# Nanobody recognition of a Bradyrhizobium ankyrin repeat protein

Target, an ankyrin repeat domain-containing protein from Bradyrhizobium: MGRGAKTQLWHEAALGLMEAIARRVKATPSLRGTHLSGPFWNACHGGQLAAAQYLFARGADLDWPAPWSGQTPLDIAEQAGRSNVVAWLLENGAIHGKRSG

Starting nanobody: QVQLQESGGGLVQAGESLRLSCAASGGTLGDYEMGWFRQAPGKEREFVASIIWFFGFTYAMDFVKGRFTISRDNSKNTLYLQMNSLKPEDTAVYYCAAIYMGGEDYSSKDNRYWGQGTQVTVSS

Residues are numbered sequentially along each chain, without an antibody scheme. All structures were predicted, and all outcomes computed from their interfaces rather than measured.

The site combined a target loop with several helices. Target Trp68, in the loop, lay among binder Glu33, Phe37, Phe47, Ser50, Ala97 and Ile99. The nanobody's CDR2 covered helical target residues, including Trp10, His11 and His45, while CDR3 reached target Trp10, Leu31, Trp64 and Pro67. Each variant was made from, and compared with, the best design so far, called the incumbent.

## Tyr59Met, Ala98Leu and Gly102Thr

In CDR2, Tyr59 lay against target Ser69, Gln71, Ile76 and Gln79. In CDR3, Ala98 grazed target Trp68, and Gly102 target Gln8 and Trp10. The variant came out behind in the prediction. It could not be placed reliably, so no contacts explained the loss.

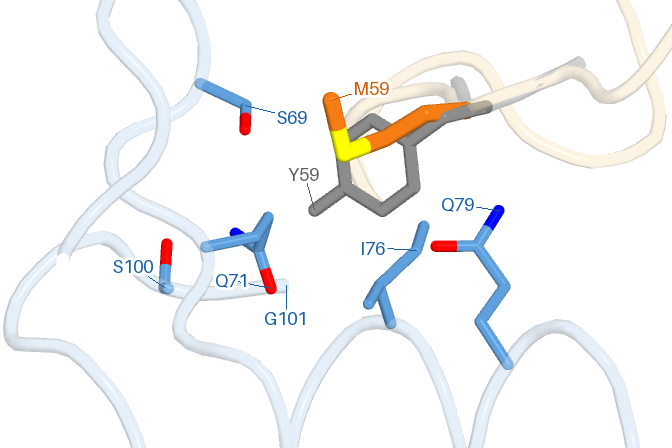
Tyr59Met overlaid on the earlier pose, with the old side chain gray, the new one orange, and target residues including Ser69, Gln71, Ile76 and Gln79 blue. Each close-up shows one of several predicted models, with close polar atoms joined by dashes; the text goes by what most predictions agree on, which may be fewer bonds.

## Gly103Tyr

Gly103 in CDR3 only brushed target Gln8. With tyrosine there, the modelled interface improved, and the variant became the incumbent. The ring found no consistent partner, leaving the gain unexplained by contacts; replacing a flexible glycine may have restrained the loop.

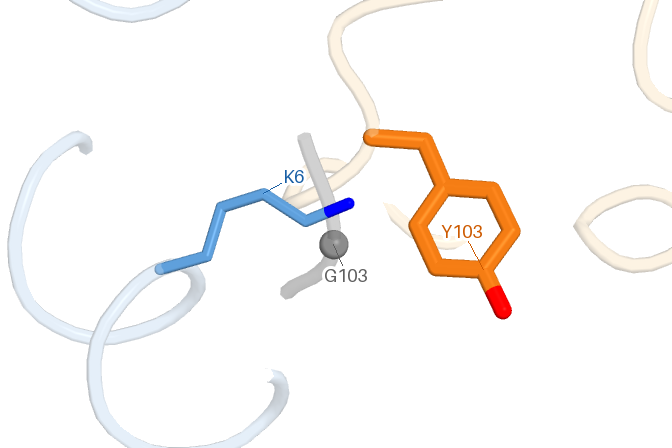
Gly103Tyr, shown with target Lys6.

## Gly35Met, Tyr59Gln and Tyr106Met

Gly35 in CDR1 skimmed target Trp68, Tyr59 met target Ser69, Gln71 and Gln79, and Tyr106 in CDR3 rested on target Trp64 and Pro67. This combination fell far behind, with no dependable pose. Removing two aromatic rings or crowding target Trp68 could have been responsible.

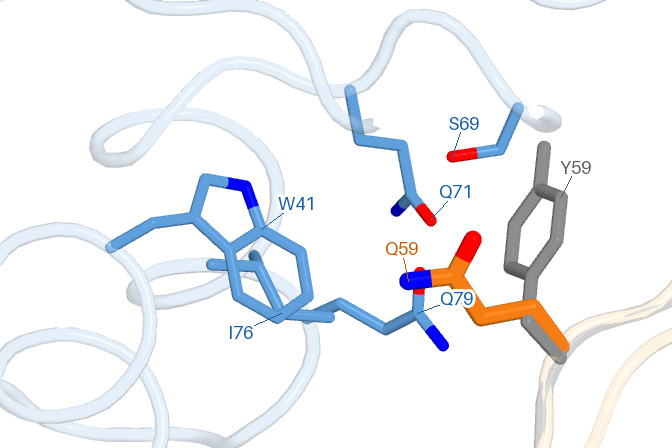
Tyr59Gln overlaid on the earlier pose, with target Ser69, Gln71, Ile76 and Gln79.

## Met34Leu and Ile52Leu

Met34 in CDR1 made marginal contact with target Trp68, while Ile52 in CDR2 lay against target Trp10 and Trp41. The modelled interface deteriorated. Binder Leu34 remained marginal, and Leu52 kept target Trp10 but lost Trp41, although binder Tyr103 gained target Arg3. Leucine's different branching may have fitted less well at position 52.

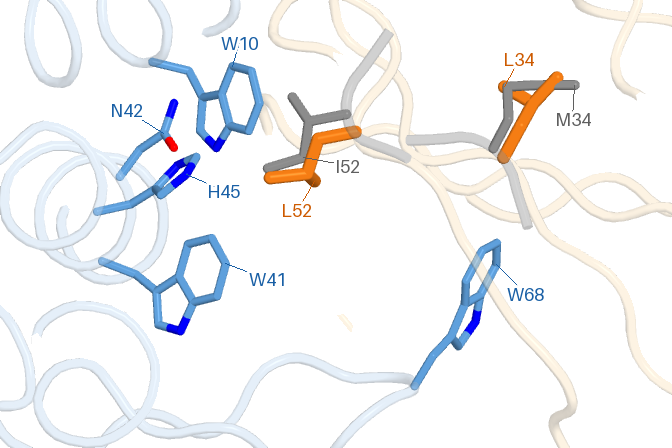
Ile52Leu and Met34Leu, with target Trp10, Trp41 and Trp68.

## Gly102Asp

Binder Gly102 lightly touched target Lys6, Thr7 and Trp10. The variant finished about level in the prediction and was not kept. Asp102 formed a salt bridge with target Lys6, and the shifted pose added hydrogen bonds from binder Asp31 and Glu33. However, binder Ser50 lost its packing on target Trp68, and Phe55 left target Trp10 and Leu15. The polar gains apparently only offset the lost packing.

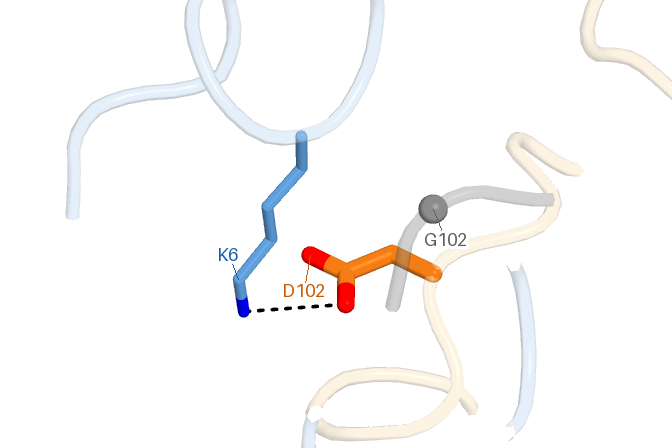
Gly102Asp beside target Lys6, with the old binder overlaid on the new pose.

## Ile52Thr, Trp53Leu and Phe57Tyr

Within CDR2, Ile52 contacted target Trp10 and Trp41, Trp53 had no regular partner, and Phe57 leaned on target His45. The variant came out ahead, and all three substitutions were carried forward.

In a shifted pose, Thr52 hydrogen-bonded to target His45, Leu53 met target Trp10, and Tyr57 spanned target His45, Ile76, Gln79 and Ala80. Binder Phe55 moved from target Trp10 and Leu15 to His45 and Gly46, and binder Tyr59 hydrogen-bonded to the backbone of target Arg99. Histidine offers both a flat ring and polar nitrogens, so this mixture of packing and hydrogen bonding probably suited it. No substitution could be credited alone.

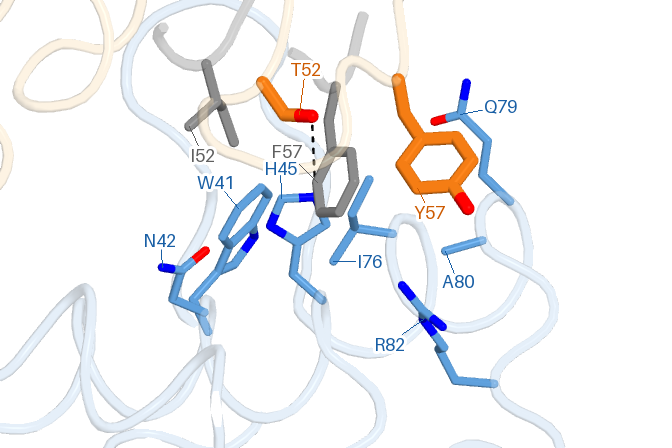
Phe57Tyr and Ile52Thr, with target Trp41, His45, Ile76, Gln79 and Ala80.

## Ala98Trp

Ala98, at the base of CDR3, scarcely reached target Trp68. Tryptophan put the variant far behind in the prediction, and no reliable pose emerged. The bulky indole may have distorted the binder surface that received the target loop.

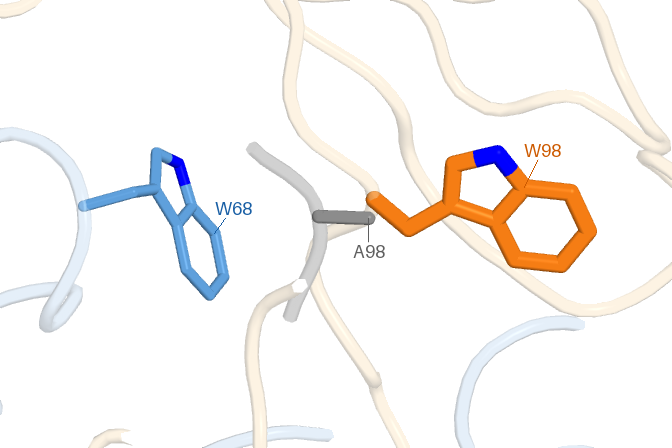
Ala98Trp, shown with target Trp68.

## Glu104Ala and Arg112Tyr

In CDR3, Glu104 formed a salt bridge with target Lys6, and Arg112 grazed target Pro67 and Trp68. The modelled interface improved greatly, making this variant the incumbent.

Ala104 had no persistent contact, but Tyr112 settled against target Trp68. Binder Asp31 gained a backbone hydrogen bond to target His11, Leu53 exchanged target Trp10 for His45, and binder Tyr100 exchanged target Thr7 for Trp10. Aromatic packing may have been worth more than the salt bridge, though removing the glutamate could also have freed the loop to rearrange.

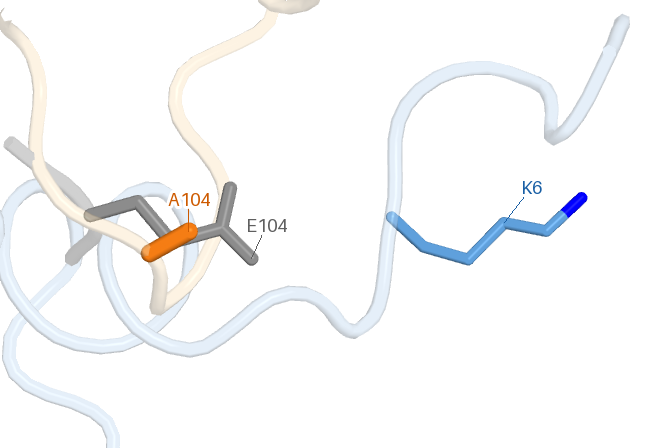
Glu104Ala, shown with target Lys6.

## Phe55Leu

Phe55 in CDR2 covered target His45 and Gly46. This single substitution left the variant far behind. Leu55 kept only target His45, binder Leu53 slipped from that histidine to target Trp10, Phe54 lost target Ala14, and binder Asp31 lost its hydrogen bond. A broad ring probably covered the helix at the glycine better than a branched side chain, supporting its neighbours as well.

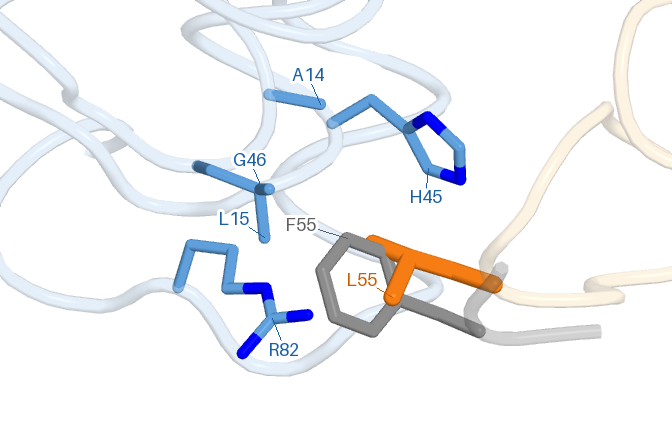
Phe55Leu, with target Ala14, Leu15, His45 and Gly46.

## Leu53Asn, Tyr59Phe and Tyr112Lys

Binder Leu53 touched target His11 and His45, Tyr59 target Ser69 and Gln71, and Tyr112 target Trp68. The prediction placed the variant behind the incumbent. Asn53 met target Trp10 and hydrogen-bonded to target Asn42, and Phe59 added target Arg99 to its partners, but Lys112 held no stable contact. Losing the ring beside target Trp68, along with binder Asp31's hydrogen bond, may have outweighed these gains.

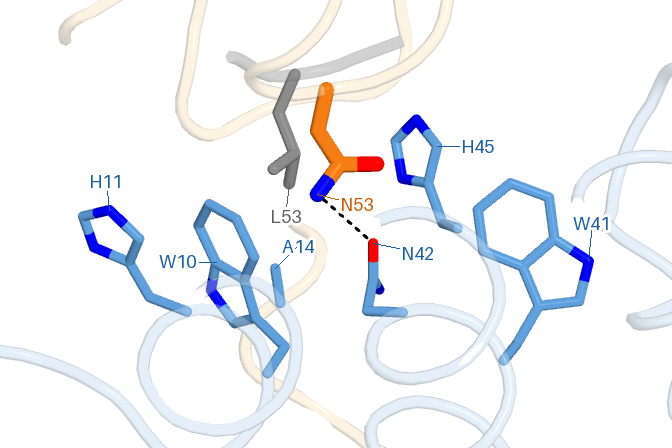
Leu53Asn, with target Trp10, His11, Asn42 and His45.

## Asp31Tyr, Ile99Val and Tyr112Met

Asp31 in CDR1 touched target Ala5 and bonded through its backbone to target His11. Binder Ile99 lay on target Pro67 and Trp68, and Tyr112 on the same tryptophan. The modelled interface deteriorated sharply. As the pose moved, Tyr31 met target Thr7 and His11, and Val99 kept both partners, but Met112 hardly reached target Trp68. Looser enclosure of that tryptophan plausibly contributed.

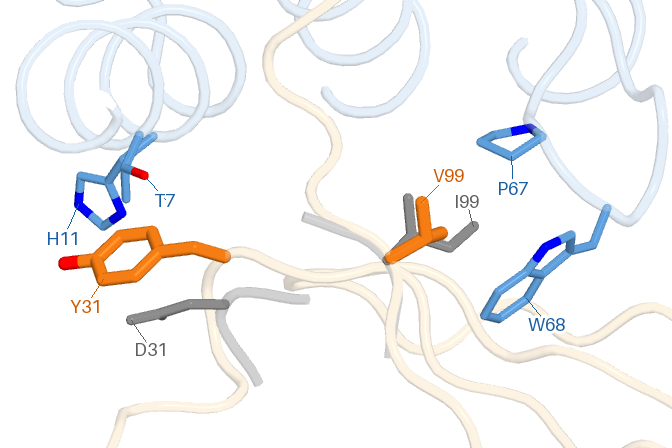
Asp31Tyr and Ile99Val with target Thr7, His11, Pro67 and Trp68, the old binder overlaid on the new pose.

## Tyr57Glu

Tyr57 in CDR2 bridged target His45, Gln79 and Ala80. With glutamate, the design came out far behind. Glu57 lay against target Ile76, Gln79 and Ala80 and hydrogen-bonded to the glutamine, but the pose shifted, and both it and binder Leu53 lost target His45. A flexible, charged side chain seemed a poor replacement for a ring against the histidine.

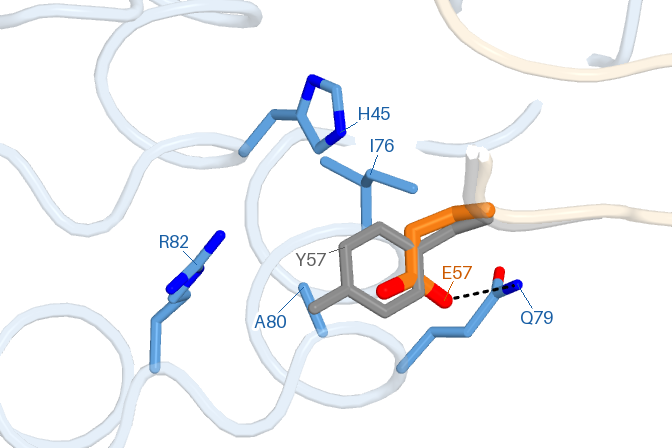
Tyr57Glu, with target His45, Ile76, Gln79 and Ala80.

## Tyr59Leu and Tyr103Asn

Binder Tyr59 rested on target Ser69 and Gln71, and Tyr103 by now lay against target Leu31. A large deterioration of the modelled interface followed. Leu59 kept its partners and added target Gly101, whereas Asn103 merely brushed target Lys6. The pose shifted, separating binder Leu53 from target His45 and Phe54 from target Leu15. Either tyrosine may have helped orient the nanobody.

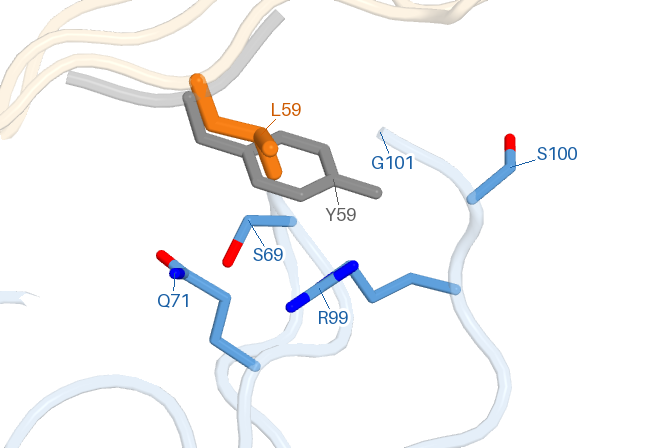
Tyr59Leu, with target Ser69, Gln71, Arg99 and Gly101.

## Glu33Asn, Tyr57Phe and Tyr106Arg

Glu33 in CDR1 flanked target Trp68, Tyr57 covered target His45, Gln79 and Ala80, and Tyr106 met target Trp64. The variant trailed by a wide margin in the prediction. With three regions altered and no trustworthy pose, the cause remained unresolved.

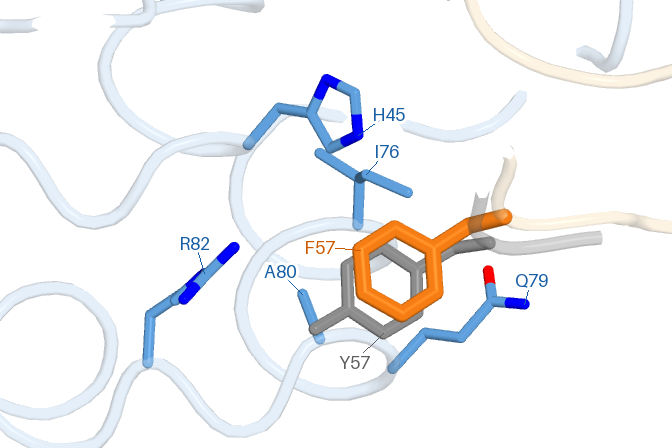
Tyr57Phe, with target His45, Ile76, Gln79 and Ala80.

## Tyr57Phe, Tyr112Asn and Tyr113Asp

Binder Tyr57 lay across target His45, Gln79 and Ala80, and Tyr112 against target Trp68; its CDR3 neighbour Tyr113 had no consistent partner. This variant also came out far behind, its placement uncertain. The repeated loss with Tyr57Phe hinted that the hydroxyl mattered, but the accompanying substitutions could have explained both results.

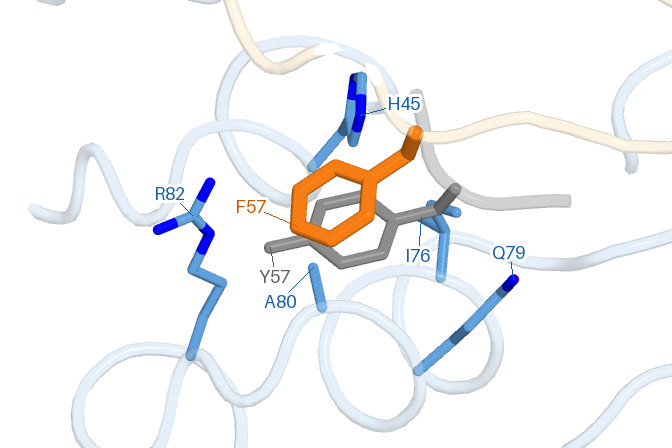
Tyr57Phe, shown among target His45, Gln79, Ala80 and Arg82.

## Ser50Asn, Phe54Leu and Tyr103Phe

In CDR2, Ser50 skimmed target Ser69, and Phe54 covered target His11, Ala14 and Leu15; binder Tyr103 touched target Leu31. Together the substitutions made the modelled interface deteriorate. Asn50 stayed peripheral, Leu54 retained only target His11, and Phe103 just grazed target Lys6. Reduced cover of the nonpolar target residues Ala14, Leu15 and Leu31 was a likely cost.

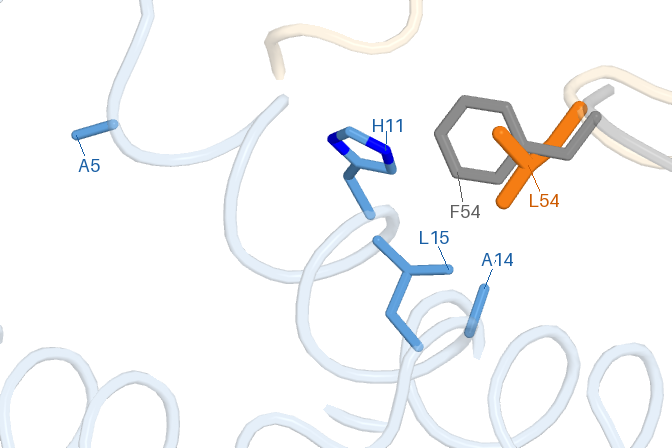
Phe54Leu, with target His11, Ala14 and Leu15.

## Phe54Tyr, Phe55Ile and Tyr103Leu

Binder Phe54 sat on target His11, Ala14 and Leu15, Phe55 on target His45 and Gly46, and Tyr103 on target Leu31. The prediction left this variant far behind, without a reliable pose. Losing the ring at position 55 was a plausible cause, given Phe55Leu, but was not isolated here.

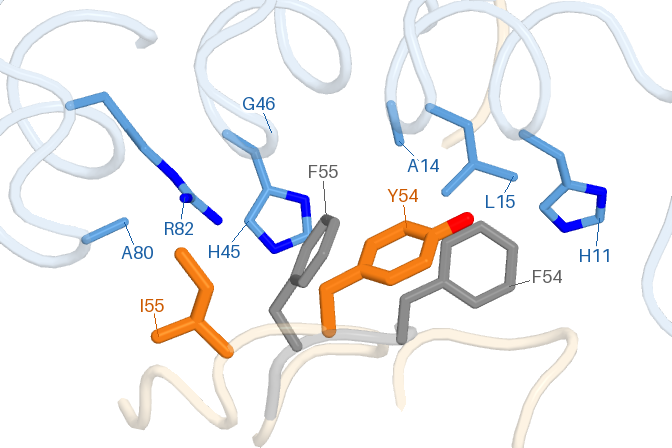
Phe54Tyr and Phe55Ile overlaid on the earlier pose, with target His11, Ala14, Leu15, His45 and Gly46.

## The resulting design

The best design carried Ile52Thr, Trp53Leu, Phe57Tyr, Gly103Tyr, Glu104Ala and Arg112Tyr. It came out far ahead of the starting nanobody, with a confidently predicted interface.

Its sequence: QVQLQESGGGLVQAGESLRLSCAASGGTLGDYEMGWFRQAPGKEREFVASITLFFGYTYAMDFVKGRFTISRDNSKNTLYLQMNSLKPEDTAVYYCAAIYMGYADYSSKDNYYWGQGTQVTVSS

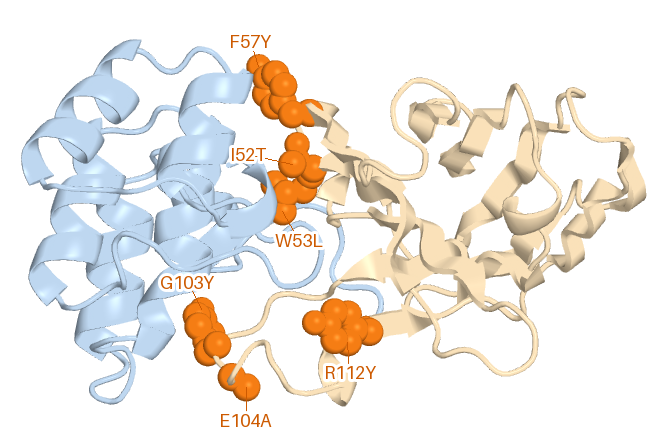
The whole final complex, with the target pale blue, the binder pale orange, and side chains that differ from the start as orange spheres.

## What the predictions favored

The predictions favored enclosing target Trp68 with binder framework residues Phe37 and Phe47, together with Glu33, Ala97, Ile99 and an aromatic Tyr112. At target His45, they favored a small hydrogen-bonding threonine at binder position 52, leucine at 53, and rings at 55 and 57. The evidence was clearest for those two rings, since each was replaced alone; most other preferences rested on combined substitutions.

Around these centres, the favored design placed large nonpolar or aromatic side chains on the target: Phe54 on target His11, Ala14 and Leu15, Tyr100 and Met101 on target Trp10, Tyr103 on target Leu31, Tyr106 on target Trp64, and Tyr59 on target Ser69 and Gln71.

The predictions disfavored bulk at binder position 98, aliphatic replacements at 55, glutamate at 57, and every combination that removed Tyr59 or Tyr112. A new salt bridge or hydrogen bond did not by itself improve predicted binding when established packing was lost in exchange.